The site addressed here, on an AhpC/TSA family protein from Chitinophagaceae, sets arginine and lysine side chains beside exposed hydrophobic ones. A binder must accommodate the positive charge while also covering nonpolar surface. All structures and binding effects described here are computed, and none has been measured in the laboratory.

Target sequence: MRIPFVLLMLVSLFACDKYKERISSVELITSDLKKDSLFKGLVKLTFNSIPESMLQDSLAFLVLPVQAICPSCREKTVDSIVKYQHHLPDKHFIIISANGGRKLINSFFKEEHKRLPVIEGKLFLDSTNMAHRYELYEDKPTMYYTYRGKAYKKVSSMPATVRKDLHQFFSGNSDLQ

Starting antibody Fv: VH: QVQLVQSGAEVKKPGSSVKVSCKASGGSISRYEVSWVRQAPGQGLEWMGWIITFQRQINYAQKFQGRVIITADESSNTAYMELNSLKSEDTAVYYCAKARVYFGDVDEDDDDDAFDIWGQGTMVTVSS VL: DIVLTQTPLSLPVSLGDQASISCRSSQSLLNPSGDTYLHWYLQKPGQSPKLLIYKVSNRYSGVPDRFSGSGSGTDFTLKISRVEAEDLGVYFCSQDLDDEEYTFGAGTKLELK

Backbone model:
């Protein structure tokens, strides 16, 4: 007995549509409660390093979970952090998260043949993975764009778009293009 | 060469507080993980907590949570440990120790060293 | 918490003897990156502890080659091939795998018979 050919083709078509939806990396955040809670979580993970006067500006945040499931996304994100460590845009911040402590973060960079950079006041280590508890990422490196204390745009890394998304983040021209 | 020099011995009464200082030379305290470790007379070593000033991160051993405050002052290159509500059981030598936290572009020798430099210790005696 | 159990607690030796000290961890000290975060310290009488061996087998700068560390997972050994007078004191193993709770073994006193 064989499974009907028509049923097998229908299952394949639904899987294809689902993959197309995953190609979109950008989500506009519409819930006021979510805009506020995401911003609050991002700021908490910078350990009060963002000046009060700056919190009302346009800010950008890169959340890198070292245990995320997209190896190529992680690799490209690490490469970009290291490449642009001396030229990070002024209101852009980086949060590196691990469930396993700072030594795991350090070892992750060494495994990529890199050194964990020091970017004072702009790069932060979330050694207890609070970023996941604050729902700042699901399973991949994630970027947030904020304005006047609200997170309005979320960019989840995908293999097809991650180079473009990182370039926009590190160029400082990320809000409108 | 990095050195850690601690404040002098102290005699305290039960219920009071003590604040021990740990001044670094030969390196910036903000770039290191600085831990506090104590040793009661004739006893083993007991970790109390760490601070990484550059990352603005502090962690306390569960046993001391709520009684210990660890701070650092980058301008004086000094770390501090304050222990509150002292008891006779808190009589011990208190050490600061640094671990090399791997940050930055240039450091060939320093893969994940444990506590490689220790202060000389500060005896704190708690007696009525 | 990760418990470190040292044996023996006291190790009487003659100068020139080989000495062996065991440290057993209640759970693996292996980090997912492949490093094992077990360290050895020596505390001589009246002194601060000094680092001897880091990450199981790496001798710290200036430590004589008569000291060696070995082990994996949960079982670790410090060996001194020929004990000298300056080696006398208390040896501690430690772990700093868990950033939230560093722990030490109870210590092994190396002393003359």
């Amino acid at each position: 007995m064989r499974i009907p050919f028509v049923l097998l083709m229908l299952v394949s078509l639904f899987a294809c549509d689902k993959y197309k939806e995953r190609i979109s990396s950008v989500e506009l955040i519409t819930s006021d409660l979510k805009k506020d809670s995401l911003f609050k979580g991002l700021v908490k993970l910078t350990f009060n390093s963002i000046p009060e006067s700056m919190l009302q500006d346009s800010l950008a945040f890169l959340v890198l979970p070292v245990q995320a499931i997209c190896p190529s996304c992680r690799e490209k994100t690490v490469d970009s952090i290291v490449k642009y460590q001396h030229h990070l845009p002024d209101k852009h911040f980086i949060i590196i998260s691990a469930n396993g402590g700072r030594k795991l973060i350090n070892s992750f960079f060494k495994e990529e043949h890199k050194r964990l950079p020091v970017i004072e006041g702009k790069l932060f280590l979330d050694s207890t993975n609070m970023a996941h508890r604050y729902e700042l990422y699901e399973d991949k490196p994630t970027m947030y764009y904020t304005y006047r204390g609200k997170a309005y745009k979320k960019v989840s890394s995908m293999p097809a778009t991650v180079r473009k998304d990182l370039h926009q983040f590190f160029s400082g021209n990320s809000d409108l293009q | 060469q990095v050195q850690l020099v601690q404040s002098g011995a102290e005699v305290k009464k039960p219920g009071s507080s003590v604040k021990v200082s740990c001044k670094a030379s030969g390196g910036s305290i903000s770039r290191y993980e600085v831990s506090w470790v104590r040793q009661a007379p004739g006893q083993g070593l007991e970790w109390m907590g760490w601070i990484i000033t550059f990352q603005r991160q502090i962690n306390y051993a569960q046993k001391f949570q709520g009684r210990v405050i660890i701070t650092a002052d980058e301008s004086s290159n000094t770390a501090y440990m304050e222990l509150n509500s002292l008891k006779s059981e808190d009589t011990a030598v208190y050490y600061c120790a640094k671990a090399r936290v791997y940050f930055g572009d240039v450091d060939e020798d320093d893969d994940d060293d444990a506590f490689d430099i220790w202060g000389q210790g500060t005896m704190v005696t708690v007696s009525s | 918490d990760i418990v470190l159990t040292q044996t023996p607690l006291s190790l009487p030796v003659s100068l020139g003897d080989q000495a062996s000290i065991s440290c057993r961890s209640s759970q693996s000290l292996l980090n997912p990156s492949g490093d094992t975060y077990l360290h050895w310290y020596l505390q001589k009488p009246g002194q601060s502890p000094k680092l001897l061996i880091y990450k199981v087998s790496n001798r710290y700068s200036g430590v004589p080659d008569r000291f060696s560390g070995s082990g994996s997972g949960t079982d670790f050994t410090l060996k001194i091939s020929r004990v000298e007078a300056e080696d006398l004191g208390v040896y501690f193993c430690s772990q700093d795998l868990d950033d939230e709770e560093y722990t030490f073994g109870a210590g092994t006193k190396l002393e003359l018979k």

Numbering is sequential along each chain. Binder residues are labelled VH or VL, and unlabelled residues belong to the target. At the start, VH E33 forms a salt bridge with R102, VL D96 with K103, and VL D99 with both. CDR-H2 and CDR-H3 cover F47, L116, V118 and L125. Each round is compared with the working design, the best one so far.

Round 1 tests VH Y102Q + VL Y37Q, and computed binding goes down. The CDR-H3 tyrosine rests against N106 and L116, and the CDR-L1 tyrosine against K103. Glutamine offers less flat, nonpolar surface, which may matter at either position, but the variant cannot be placed reliably on the target.

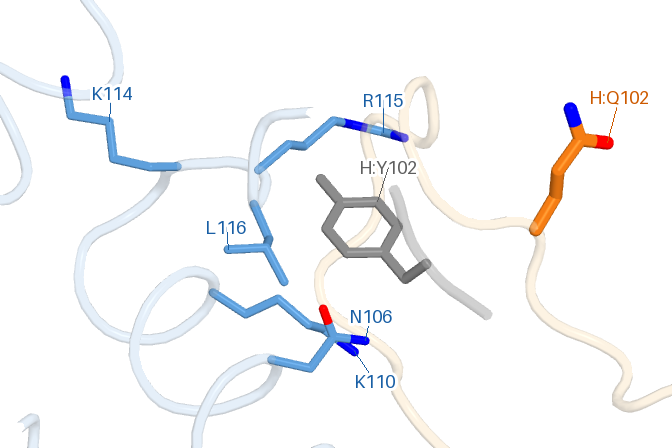
VH Y102Q overlaid on the earlier pose near N106, R115 and L116, with the old side chain gray, the new one orange and target residues blue. Each close-up shows one of several predicted models, with close polar atoms joined by dashes; a bond that most other predictions lack is treated as absent in the text.

Round 2, VH Q57L + VH G104D + VL Y37D + VL D99F, is predicted to be damaging. VH Q57 hydrogen-bonds to the L125 backbone and VL D99 pairs with R102 and K103, roles that leucine and phenylalanine side chains cannot fill. The ring against K103 is also removed, and the glycine near L116 and V118 gains a charge. Without a dependable pose, no single cause can be assigned.

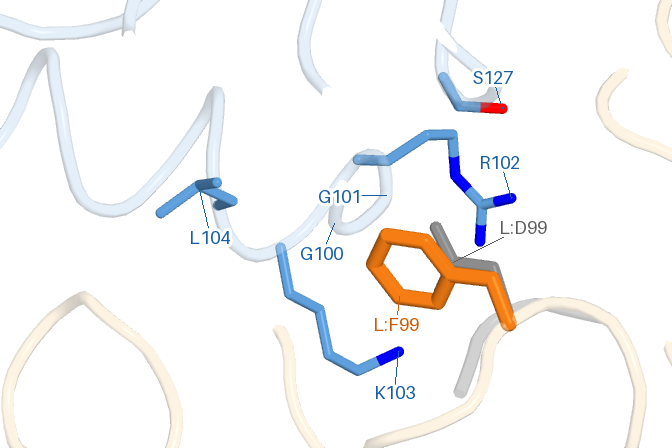
VL D99F overlaid on the earlier pose near G101, R102 and K103.

With VH F54S + VL D96R in round 3, computed binding goes down. Serine replaces a ring lying against V118 and E120, and arginine puts positive charge where aspartate pairs with K103. Repulsion is a plausible explanation, although the variant's placement is uncertain.

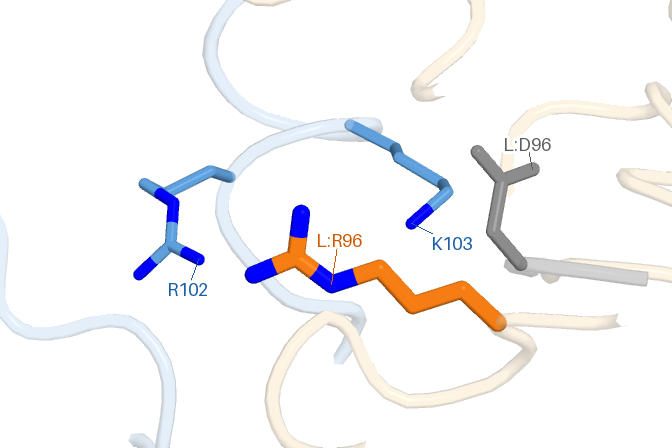
VL D96R with target residues R102 and K103.

In round 4, VH G104N + VL Y102I is predicted to be tolerated, with binding about level. VH 104 trades marginal contact with L116 and V118 for marginal contact with R115, while VL 102 loses its faint contact with R102 and K103. Contacts from VH W50 to R102 and VL S33 to S107 also lapse, apparently at little net cost. The working design stays unchanged.

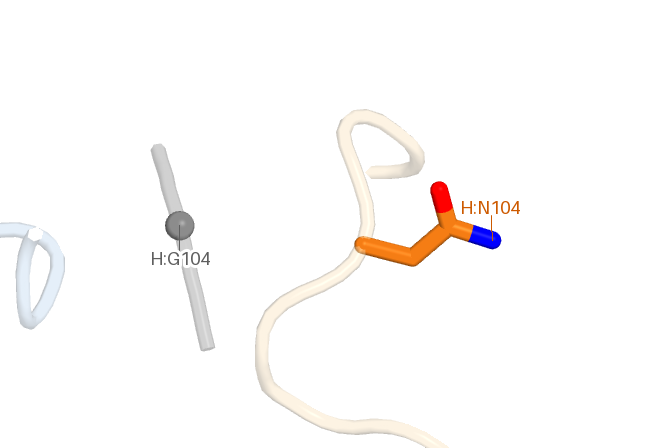
VH G104N, with the old binder laid onto the new pose and no target residue close enough to draw.

Round 5 introduces VH R56Y + VH Q57W + VH G104M + VH D105Y, and computed binding goes down. Originally VH R56 lies against S49, VH Q57 meets F47 and L125, and the CDR-H3 pair only grazes the target. The bulky replacements may crowd the site or forfeit the hydrogen bond to L125, but no trustworthy pose is available to show this.

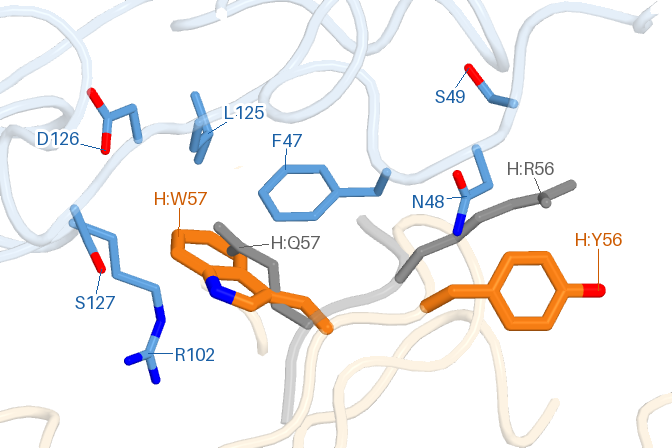
VH Q57W + VH R56Y near F47, S49 and L125.

The single edit of round 6, VL L97Y, is predicted to be advantageous and enters the working design. The CDR-L3 leucine has no persistent target contact, and the tyrosine only brushes K103. Nearby VL D99, however, gains contact and a hydrogen bond with S127, while the VH W50 and VL S33 contacts drop out. The benefit may be indirect, through the way the loop sits.

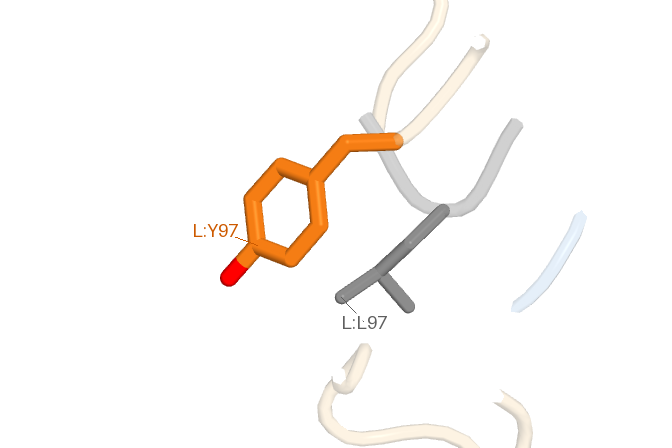
VL L97Y, with no target residue close enough to draw.

Round 7 makes VH F54V, and computed binding is essentially unchanged. Valine contacts V118 as phenylalanine does, which suggests that a small hydrophobic group suffices at this CDR-H2 position. The edit is not retained in this round.

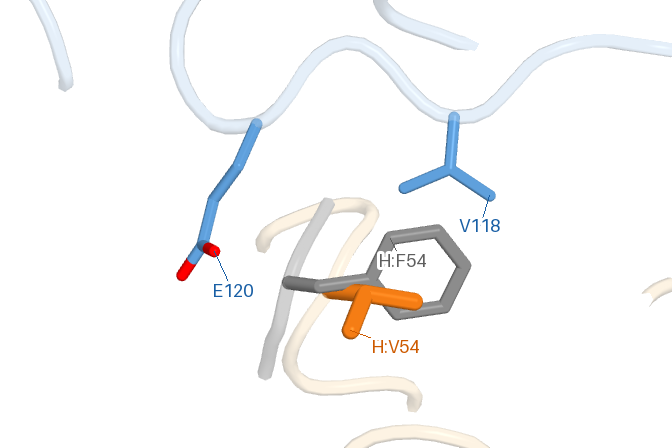
VH F54V beside V118 and E120.

In round 8, VH Q55L + VL N31H + VL D98N + VL E100M makes computed binding go up, and all four are carried forward. VL H31 keeps the asparagine's hydrogen bond to the G100 backbone and adds ring contact with G100, K103 and L104. VH L55 exchanges hydrogen bonds to the L123 and L125 backbones for nonpolar contact with L125. VL M100 lies against T128 as the glutamate did, VL N98 gives up a faint contact with K103, and VL D99 sits less closely against S127. Better nonpolar coverage may explain the gain, though no edit is isolated.

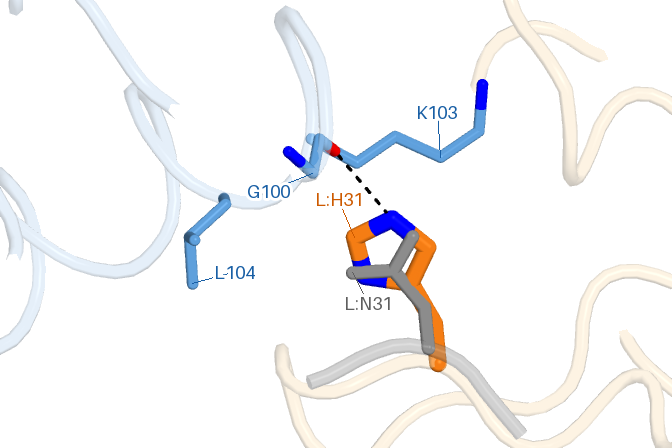
VL N31H with G100, K103 and L104.

Round 9 combines VH F54V + VL S33N, which is predicted to be advantageous and updates the working design. The longer VL N33 hydrogen-bonds to S107, which the serine by now only skims. VH V54 keeps V118 but loses E120, and VH F103 leaves L125. Because VH F54V alone is neutral in round 7, the asparagine is the likelier contributor, although the background has since changed.

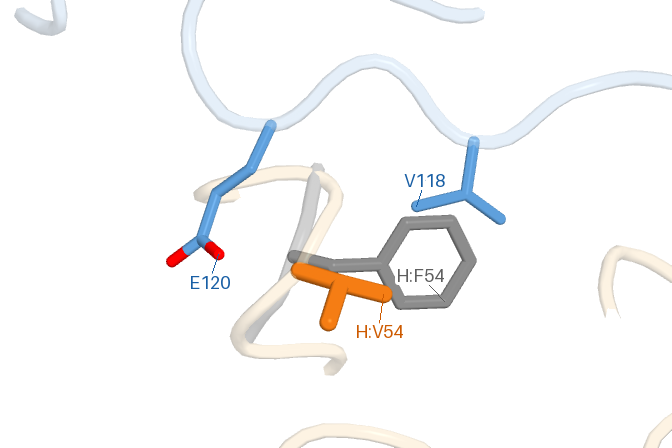
VH F54V with target residues V118 and E120.

For VH I52L + VH G104N in round 10, computed binding goes down. Leucine still touches R102, and the VH N104 backbone gains a hydrogen bond to R115. Elsewhere, VH R56 loses S49 and VL Y102 loses a hydrogen bond it has formed to R102. Since VH G104N is part of a tolerated pair in round 4, the altered branching at VH 52 is a tentative suspect.

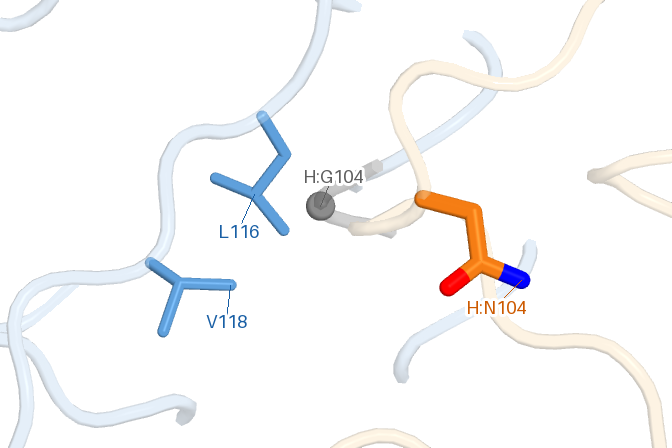
VH G104N near L116 and V118.

Round 11 applies VH E33Y + VH Y102V + VL D96V + VL D99T, and computed binding goes down sharply. VH Y33 touches and hydrogen-bonds to R102 but cannot preserve the salt bridge. VL V96 loses the backbone hydrogen bond to K103, and VL T99 keeps only glancing contact in place of the aspartate's bonds to R102 and S127. VH V102 loses a marginal contact with R115. The pose shifts, bringing VH F103 onto R102 while other contacts break. Removing three carboxylates around R102 and K103 is the probable cause.

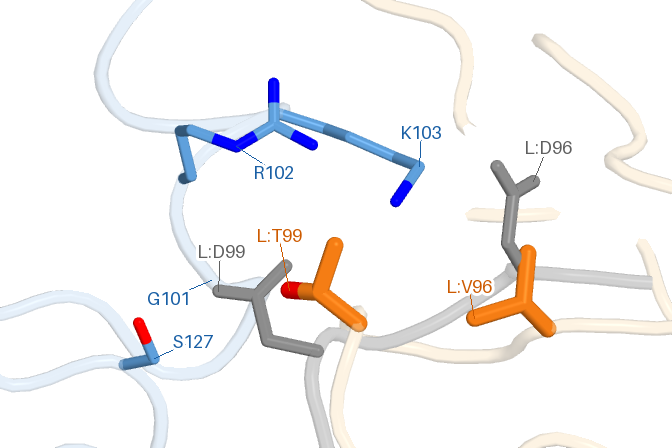
VL D99T + VL D96V near G101, R102, K103 and S127.

VL D96N + VL D99R, in round 12, is predicted to be damaging. VL N96 no longer holds K103. VL R99 reaches T128 but places a positive charge near R102, where there had been a salt bridge, and the binder adopts a different pose. This again suggests that CDR-L3 needs negative charge here.

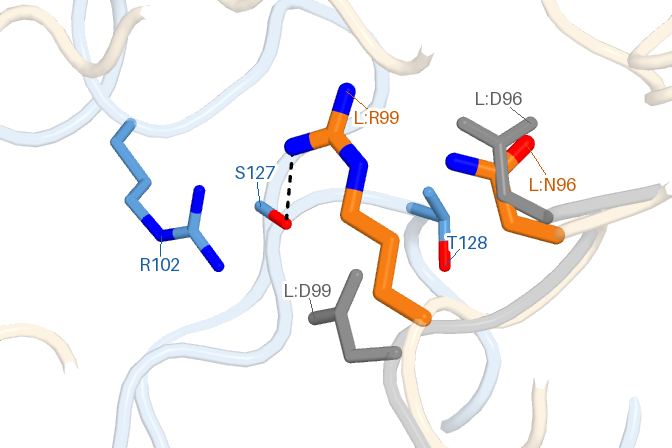
VL D99R + VL D96N near R102, S127 and T128, with the old binder laid onto the new pose.

Round 13 brings VH I52T + VH D113E, and computed binding goes down. The smaller threonine scarcely reaches R102. VH D113, in CDR-H3, forms salt bridges with R102 and K103 in the working design, whereas glutamate makes no lasting contact. The charge is conserved, so side-chain length appears to matter for these bridges, though either edit could account for the decline.

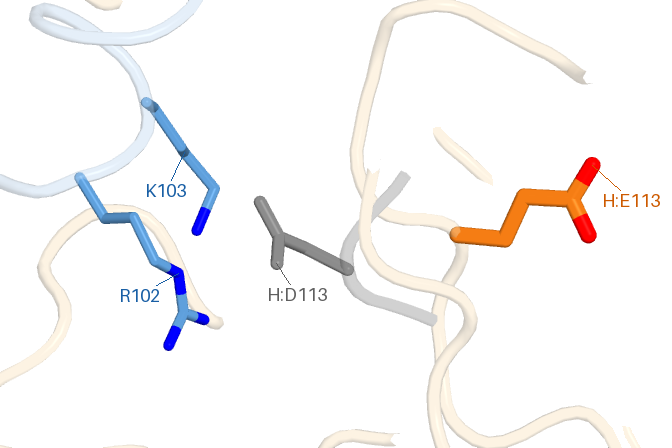
VH D113E with R102 and K103.

In round 14, VH F103I + VH D107W is predicted to be advantageous and joins the working design. VH D107 only grazes R115, but the tryptophan lies against R102, L116, V118 and L125, and its backbone hydrogen-bonds to R115 and the L116 backbone. VH I103 closes on V118, which the phenylalanine hardly reached. VH D105 gains a backbone hydrogen bond with V118, VH V106 meets L116, and VH V54 regains E120. Contacts from VH I52, VH L55 and VL N33 are lost. CDR-H3 appears to settle along the hydrophobic patch, with the indole a likely but unproven main contributor.

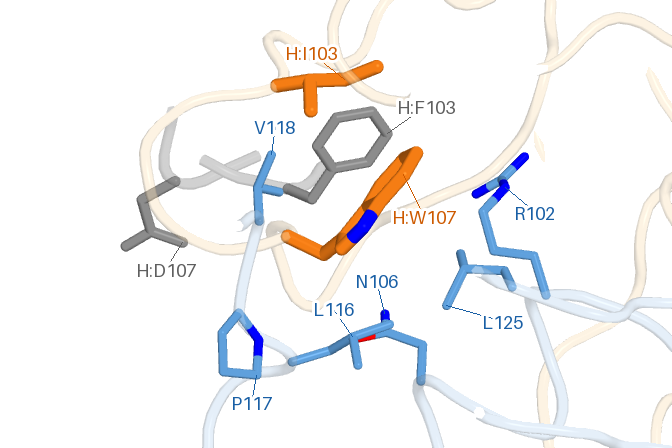
VH D107W + VH F103I near R102, L116, V118 and L125, with the old binder laid onto the new pose.

With VH G104D + VH D109N in round 15, computed binding goes down. VH D109 lies against K110 and forms a salt bridge with R115, while the neutral asparagine keeps only a faint contact with R115. VH D104 loses the glycine's slight contact with V118. VH I103 and VH W107 lose V118, and VH V106 loses L116, although the VH I52, VH L55 and VL N33 contacts return. The lost charge pair, reduced flexibility at the glycine, or both may unseat the loop.

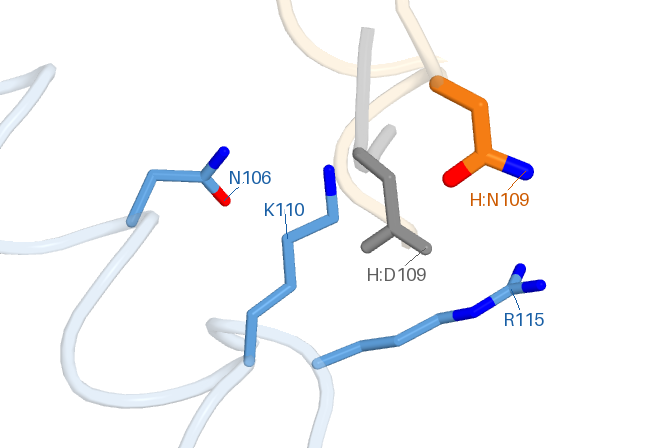
VH D109N near N106, K110 and R115.

The best design overall comes from round 14, with a confidently modelled interface and far better predicted binding than the start. It carries VH F54V + VH Q55L + VH F103I + VH D107W and VL N31H + VL S33N + VL L97Y + VL D98N + VL E100M.

Final design: VH: QVQLVQSGAEVKKPGSSVKVSCKASGGSISRYEVSWVRQAPGQGLEWMGWIITVLRQINYAQKFQGRVIITADESSNTAYMELNSLKSEDTAVYYCAKARVYIGDVWEDDDDDAFDIWGQGTMVTVSS VL: DIVLTQTPLSLPVSLGDQASISCRSSQSLLHPNGDTYLHWYLQKPGQSPKLLIYKVSNRYSGVPDRFSGSGSGTDFTLKISRVEAEDLGVYFCSQDYNDMEYTFGAGTKLELK

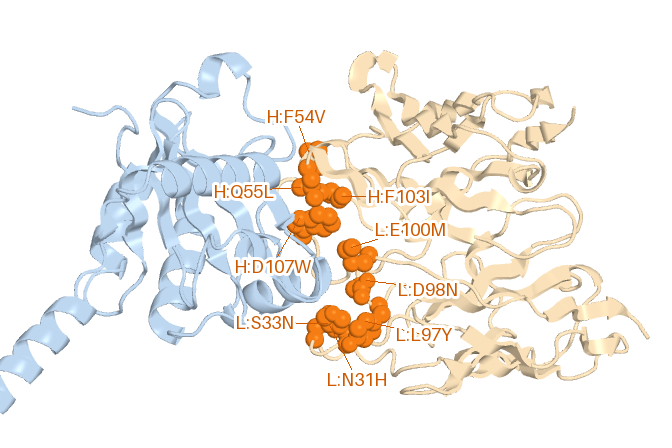
The final complex, with the target pale blue, the binder pale orange and side chains that differ from the start as orange spheres.

For this target, the predictions favor carboxylates around R102 and K103, supplied by VH E33, VH D113, VL D96 and VL D99, and another at VH D109 facing R115. They favor nonpolar cover over L116, V118 and L125, with tryptophan at VH 107 and aliphatic side chains at VH 54, 103 and 106. Rings at VL 31 and VL 37 suit the flank of K103, tyrosine at VL 97 seems to support CDR-L3, and VH Q57 supplies a hydrogen bond to the L125 backbone.

The predictions disfavor designs that neutralize or reverse the acidic anchors, lengthen VH D113, replace VH I52 or load CDR-H2 with bulky rings, although each of these is tested only alongside other edits. Acids at the margins, such as VH D107 and VL D98, appear dispensable. The favored arrangement keeps negative charge where it meets a basic partner and places nonpolar surface over the hydrophobic patch.